Q: The target is an Rrf2 family transcriptional regulator from a Candidatus Rokubacteria bacterium: MRFFSQESFYGMAVMVALARHEPARPAGIEEIASAQDLPRSFVAKILQKLVRGGLVSSSRGRQRGYTLAVPAERITVRDILEVTEGADFFHRCMFRRRCGDEPTCFLHGIGAAIRTDLEARLKSLILADLARGEDLQGAVR

The starting design is a 73-residue minibinder: SSVIAVFYRLDYLVLKYLYNNSPEELIPTFKDFYKDDEDFDFDDIAGGEDLSVKELAKRILEAMEKKIEKLKN

Backbone model:
């Protein structure tokens, strides 16, 4: 299992699909799921989280579907991960609880340093750039 | 593909930080990250050799670098 949760991976994929979607028309769950080859049930759950997190708008009535609530140029990967991992993610143990989340964890000091550096790098990763397939290697080094 | 590459790159940053600061923790962290991942074969990375902790940790980083490079296309 990767350092970040599978929910974070799916949340990123959903956001990329929405950023690539025609801006004049809301995207349906089927369109998003198909674009990213994801199960519909996961997409539905992630969209609810993203709506509650203020990154996605849900349209009701005649044009049902989902759109970005904020322009893709102003959404960072840090913003997305805060929604998918939780508000305190960058303030707690990042090693997926290998240390049992205790203050005496031998990774405690390392975790704090990684968290600070990682958060700064994630703030530099823009959804619009990711959706265009731009190389983000320099930002994540 | 670009989302996958971002997540592999983020995992790499965590492991690289461990390599430079606490390499003995890199190996169990990598195994935890990828225990169910078909993209990595730990026995192949180790190569059947009797490697020091830091030598094995370096091979893990190299395997991740190769994976990330392939995802660039």
């Amino acid at each position: 299992m990767r350092f970040f949760s599978q929910e974070s991976f799916y949340g990123m994929a959903v956001m990329v699909a929405l950023a690539r979607h025609e801006p004049a028309r809301p995207a349906g769950i089927e369109e998003i799921a198909s674009a990213q080859d994801l199960p519909r049930s996961f997409v539905a759950k992630i969209l609810q989280k993203l709506v509650r997190g203020g990154l996605v708008s849900s349209s009701r009535g005649r044009q049902r579907g989902y759109t970005l609530a904020v322009p893709a140029e102003r959404i960072t990967v840090r913003d997305i991960l805060e929604v998918t991992e939780g508000a305190d993610f960058f303030h707690r143990c990042m090693f997926r609880r290998r240390c049992g989340d205790e203050p005496t964890c031998f990774l405690h000091g390392i975790g704090a340093a990684i968290r600070t550096d990682l958060e700064a790098r994630l703030k530099s990763l823009i959804l619009a750039d990711l959706a265009r397939g731009e190389d983000l290697q320099g930002a994540v080094r | 593909s670009s989302v996958i590459a971002v997540f592999y790159r983020l995992d790499y940053l965590v492991l690289k930080y461990l390599y430079n600061n606490s390499p003995e923790e890199l190996i169990p962290t990598f195994k935890d990250f990828y225990k169910d991942d078909e993209d990595f074969d730990f026995d192949d990375i180790a190569g059947g050799e009797d490697l020091s902790v830091k030598e094995l940790a370096k091979r893990i980083l190299e395997a991740m670098e190769k994976k990330i490079e392939k995802l660039k296309n």

How does it sit?

A: Its first helix lays V3, F7, L10 and V14 along a hydrophobic target surface that includes F4, F9, M12 and I114. Its second helix meets the target's N-terminus, F95 and L107. These structures are modeled, so every effect on binding is a prediction, not a measurement.

Q: What do the binder replacements I4F, V14I, L18F and Y34G do?

A: I4 touches target F9, V14 target I114, and L18 target F95, while Y34 grazes the target's N-terminus. Predicted affinity is essentially unchanged, so the parent sequence stays. I14 and F18 reach more hydrophobic surface, perhaps offsetting contacts lost at binder positions 4 and 34.

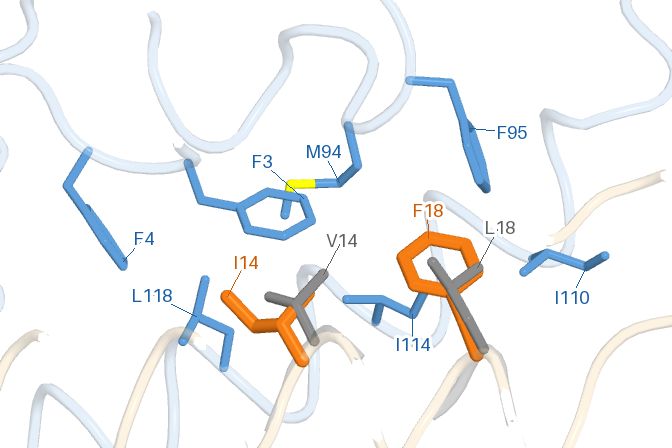
L18F and V14I near target F3, F95 and I114, with old side chains gray, new ones orange and target residues blue. Dashes in these pictures mark polar contacts in a single prediction; only those that persist from model to model count as bonds in the text.

Q: And L13D, F33S and Y34Q?

A: L13 rests on target V140 and R141, F33 on target F3, and Y34 skims target M1 and R2. Predicted affinity falls. The mutant has no reliable placement, but trading hydrophobic contacts for polar groups is a plausible cause.

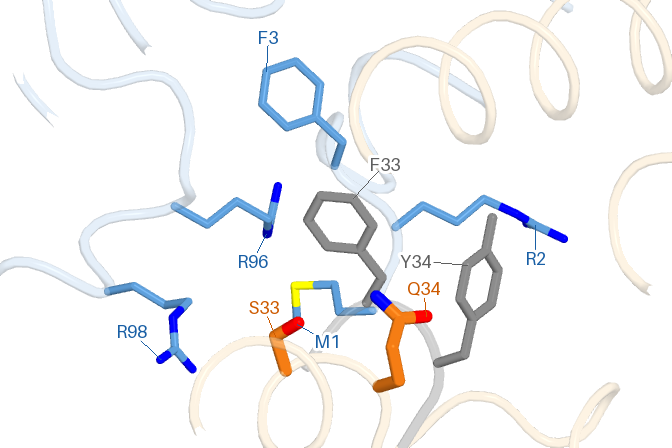
F33S and Y34Q, overlaid on the earlier pose, near target M1, R2 and F3.

Q: What about V14I with Y17L?

A: Both old residues touch target I114, and Y17 also meets target I110. The pair is expected to enhance affinity and enters the parent sequence. I14 reaches target F3, F4, M94 and L118, while L17 meets target I114 and D117. Isoleucine may fill its hollow better, though it also appears in the neutral first mutant and cannot take sole credit.

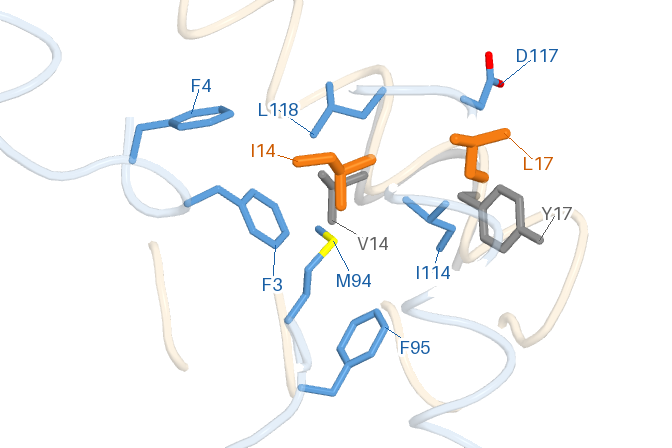
V14I and Y17L near target F3, M94, I114 and L118.

Q: How do V3N, F7L, L10I and F33Y fare?

A: V3 and F7 share target F9 and M12, L10 contacts target F4 and L122, and F33 lies against target R2 and F3. Predicted affinity falls sharply. No dependable pose emerges; the first helix may lose its hydrophobic fit.

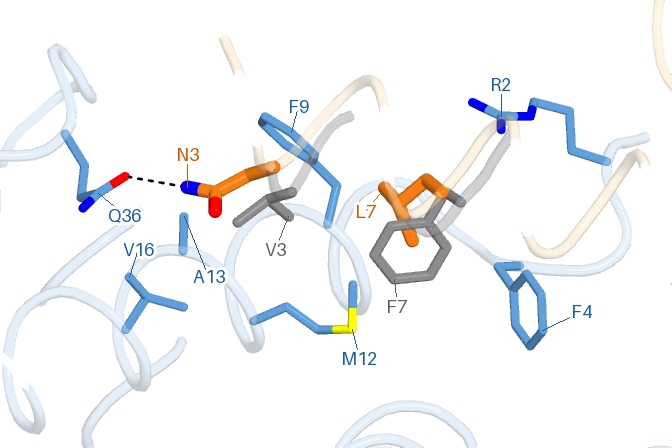
F7L and V3N near target F4, F9 and M12.

Q: Suppose the replacements are I14L, E25Y and D32A?

A: I14 nestles against target F3 and L118, while E25 and D32 form salt bridges with target R98 and R97. This set is expected to reduce affinity greatly, leaving the binding mode uncertain. Lost charge pairing and altered branching could both contribute.

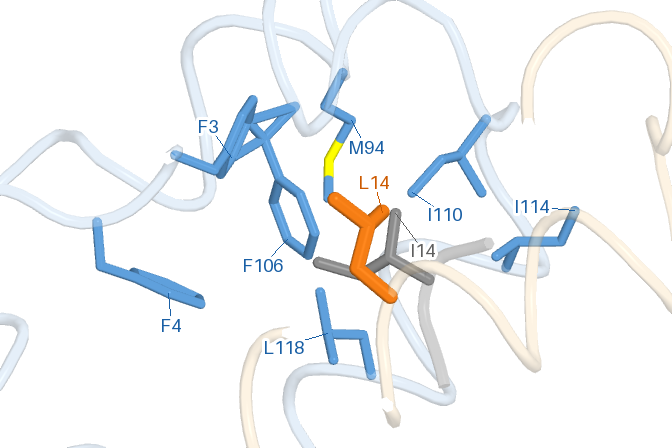
I14L near target F3, F4, M94 and L118.

Q: What happens with S2I, L10F and T29W?

A: S2 brushes target R20 and L130, L10 sits on target F4 and L122, and T29 meets target F3. Predicted affinity falls steeply. There is no trustworthy complex to inspect, but the larger rings may crowd the interface.

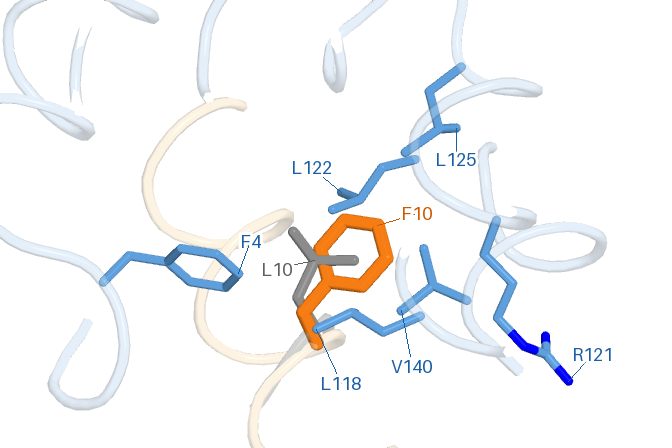
L10F near target F4, L118 and L122.

Q: And L10I, L13V and E25D?

A: L10 contacts target F4 and L122, L13 target L118 and R121, and E25 target R98 and L107. The fall in predicted affinity is large, with no settled pose. Each replacement preserves chemical class, suggesting that reach and shape matter.

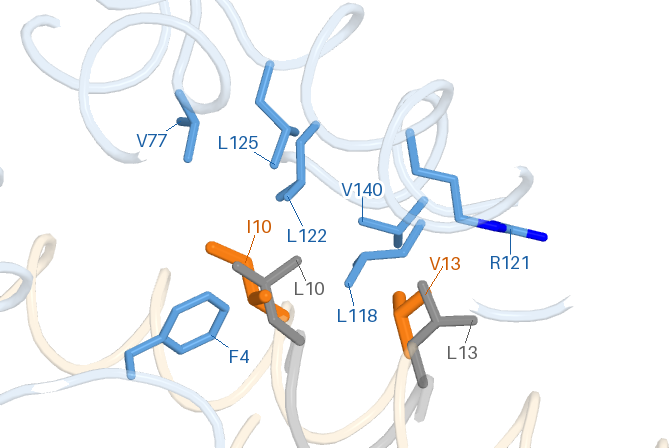
L10I and L13V near target F4, R121 and L122.

Q: What does F33Y do alone?

A: F33 lies against target R2 and F3. Predicted affinity rises, and this mutant becomes the parent sequence. Tyrosine keeps those neighbors, adds target R97 and hydrogen-bonds to the backbone of target M94. Its hydroxyl probably anchors a ring that already fits, which points to the other replacements as the trouble in the earlier mutant containing it.

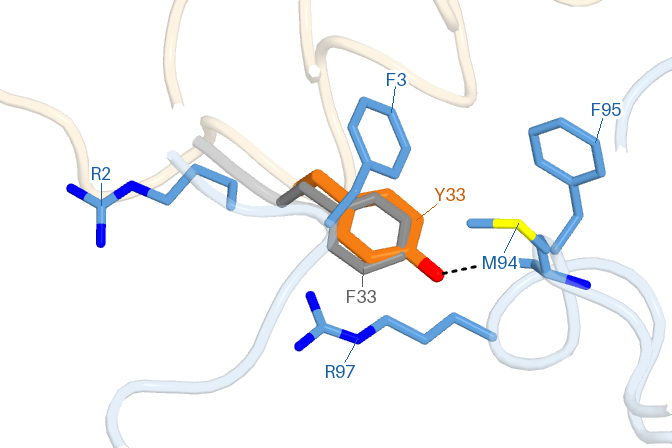
F33Y near target R2, F3, M94 and R97.

Q: How about V3F, F7Y, K16F and Y34D?

A: V3 and F7 cover target F9 and M12, K16 grazes the target's C-terminus, and Y34 touches target R2. These replacements are expected to reduce affinity severely. Placement is unresolved, though the hydrophobic patch may tolerate neither extra bulk nor a buried hydroxyl.

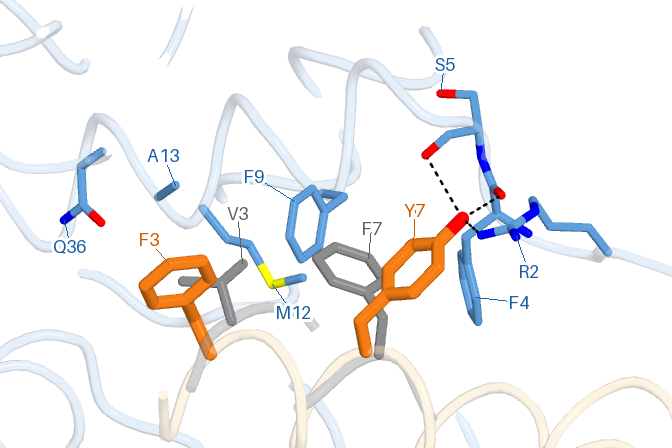
F7Y and V3F near target F4, F9 and M12.

Q: What follows from Y8M, I14Y, E25I and Y34K?

A: Y8 skims target M1, I14 sits among target F3, F4, F95 and L118, E25 pairs with target R98, and Y34 meets target R2. Predicted affinity falls a long way, and no clear pose remains. Tyrosine may overfill the hollow, and the charge changes may disfavor the target's arginines.

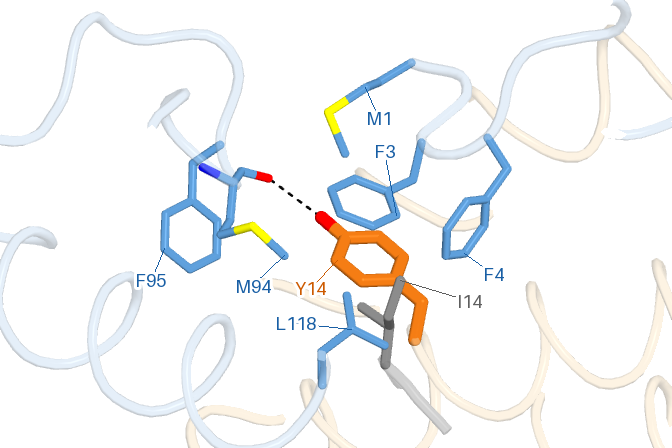
I14Y near target F3, F4, F95 and L118.

Q: And R9E, L17E and N21F?

A: R9 forms a salt bridge with target D135, L17 touches target I114 and D117, and N21 hardly reaches target I110 and I114. Predicted affinity rises, so all three carry forward. F21 now covers target I110 and A113, a plausible source of the gain. The glutamates' contacts do not explain it: the bridge disappears, and E17 sits near the like-charged target D117.

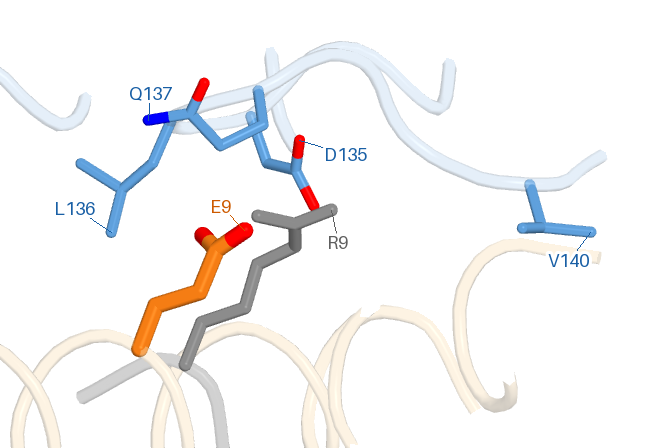
R9E near target D135 and L136.

Q: What of L18M, P28Y and D32Y?

A: L18 contacts target F95 and I110, P28 rests on target R98, and D32 brushes target R97 and R98. The combination is expected to reduce affinity. M18 keeps only target F95, neither new tyrosine finds a steady partner, and binder Y33 loses target R97, which together probably loosen this region.

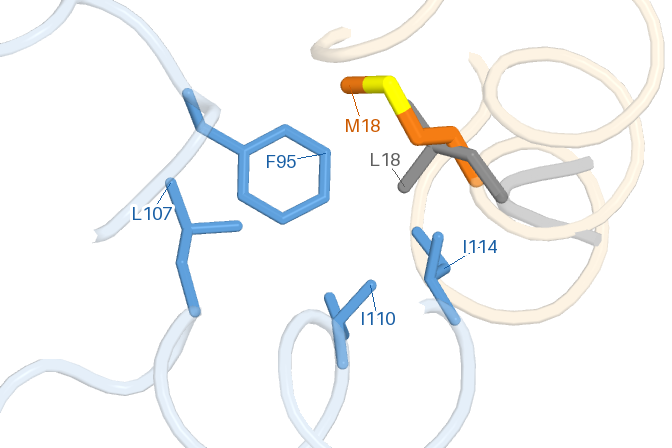
L18M near target F95 and I110.

Q: How do I4K, V6L, D32E and E65D compare?

A: I4 only grazes target F9, V6 target L130 and L136, and D32 target R97 and R98; E65 has no stable contact. Predicted affinity rises, making this the parent sequence. L6 settles against target M12, V77 and L130, E32 makes a backbone hydrogen bond with target R97, and D65 pairs with target R141, while K4 stays peripheral. Fuller packing and new polar contacts may share the credit.

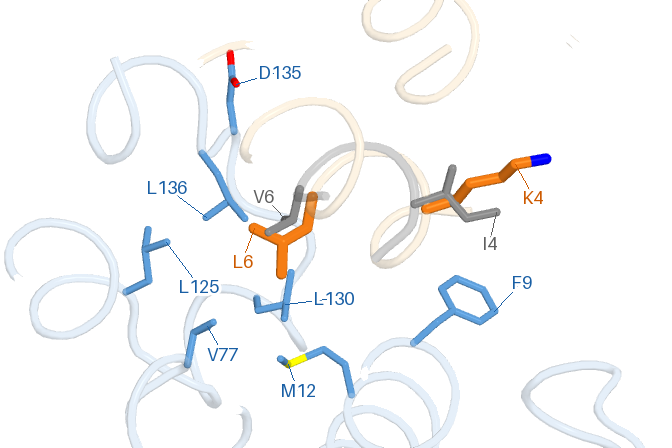
V6L and I4K near target F9, M12, V77 and L130.

Q: What does S22D do?

A: S22 lies in a loop with no steady target partner. Predicted affinity falls. Aspartate just reaches target F106 and I110, and binder L6 loses target V77. A charge beside hydrophobic groups may cost more than new contacts with target R141 repay.

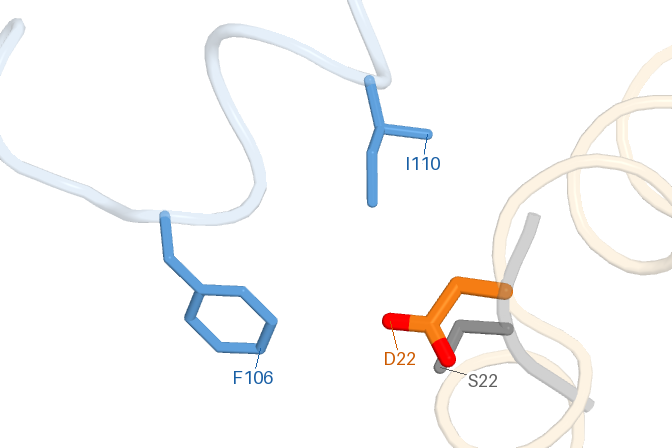
S22D near target F106 and I110.

Q: And L10F with L15R?

A: L10 fits against target F4, L122 and V140, and L15 against target F3. Predicted affinity falls heavily, with no credible pose. Crowding by phenylalanine or a charge beside target F3 could be responsible.

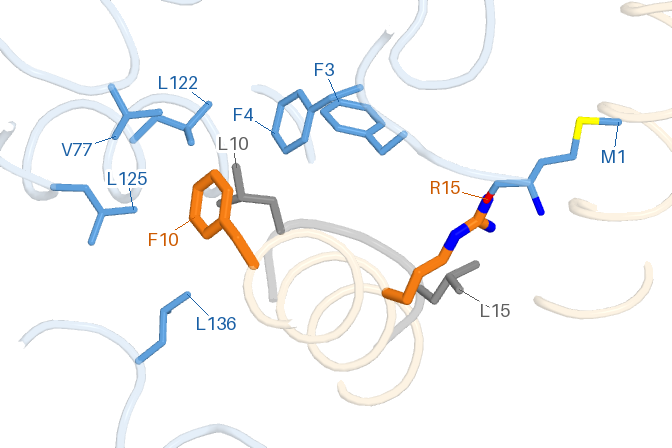
L10F and L15R near target F3, F4 and L122.

Q: What about T29I?

A: T29 touches target F3 and F95. Predicted affinity holds about level, and the parent sequence keeps threonine. Isoleucine adds target R98 and L107, but binder E25 loses its salt bridge to that arginine, possibly canceling the benefit.

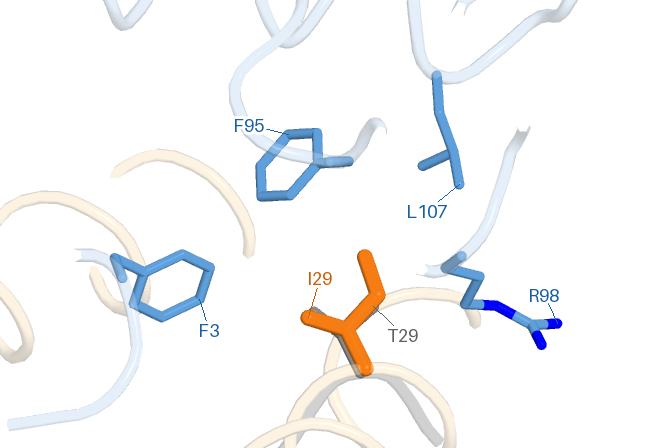
T29I near target F3, F95, R98 and L107.

Q: Which design is best overall?

A: The one carrying I4K, V6L, R9E, V14I, Y17E, N21F, D32E, F33Y and E65D, with predicted affinity far above the start: SSVKALFYELDYLILKELYNFSPEELIPTFKEYYKDDEDFDFDDIAGGEDLSVKELAKRILEAMDKKIEKLKN

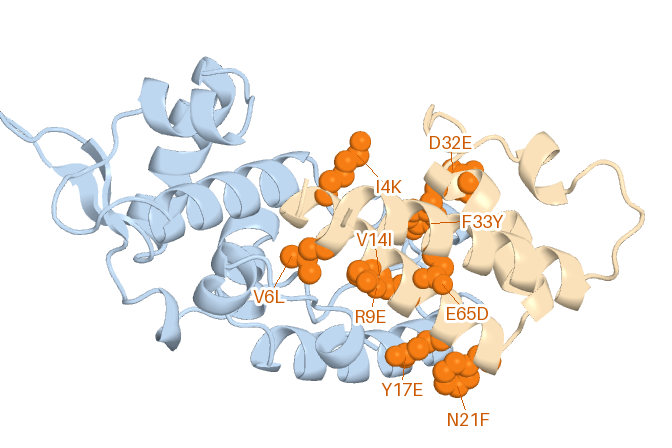
The final complex, with the target pale blue, the binder pale orange and changed side chains as orange spheres.

Q: What does this target want from a binder?

A: The predictions favor a closely fitted hydrophobic face on the first helix. Binder V3, L6 and F7 cover the patch around target M12, L10 and I14 meet target F4, L13 lies on target L118, and aromatic F21 extends the face to target I110. On the second helix they favor tyrosine at 33, the only gain traced to a single replacement, combining ring packing with a hydrogen bond. Acidic side chains at binder 9, 25, 37 and 65 pair with target arginines.

They disfavor aspartate at binder 22. Mutants with aromatic rings at 10 or 14, altered residues at 3 and 7, or shorter side chains at 13 also lose predicted affinity, although those replacements always come with others, so their individual costs remain uncertain.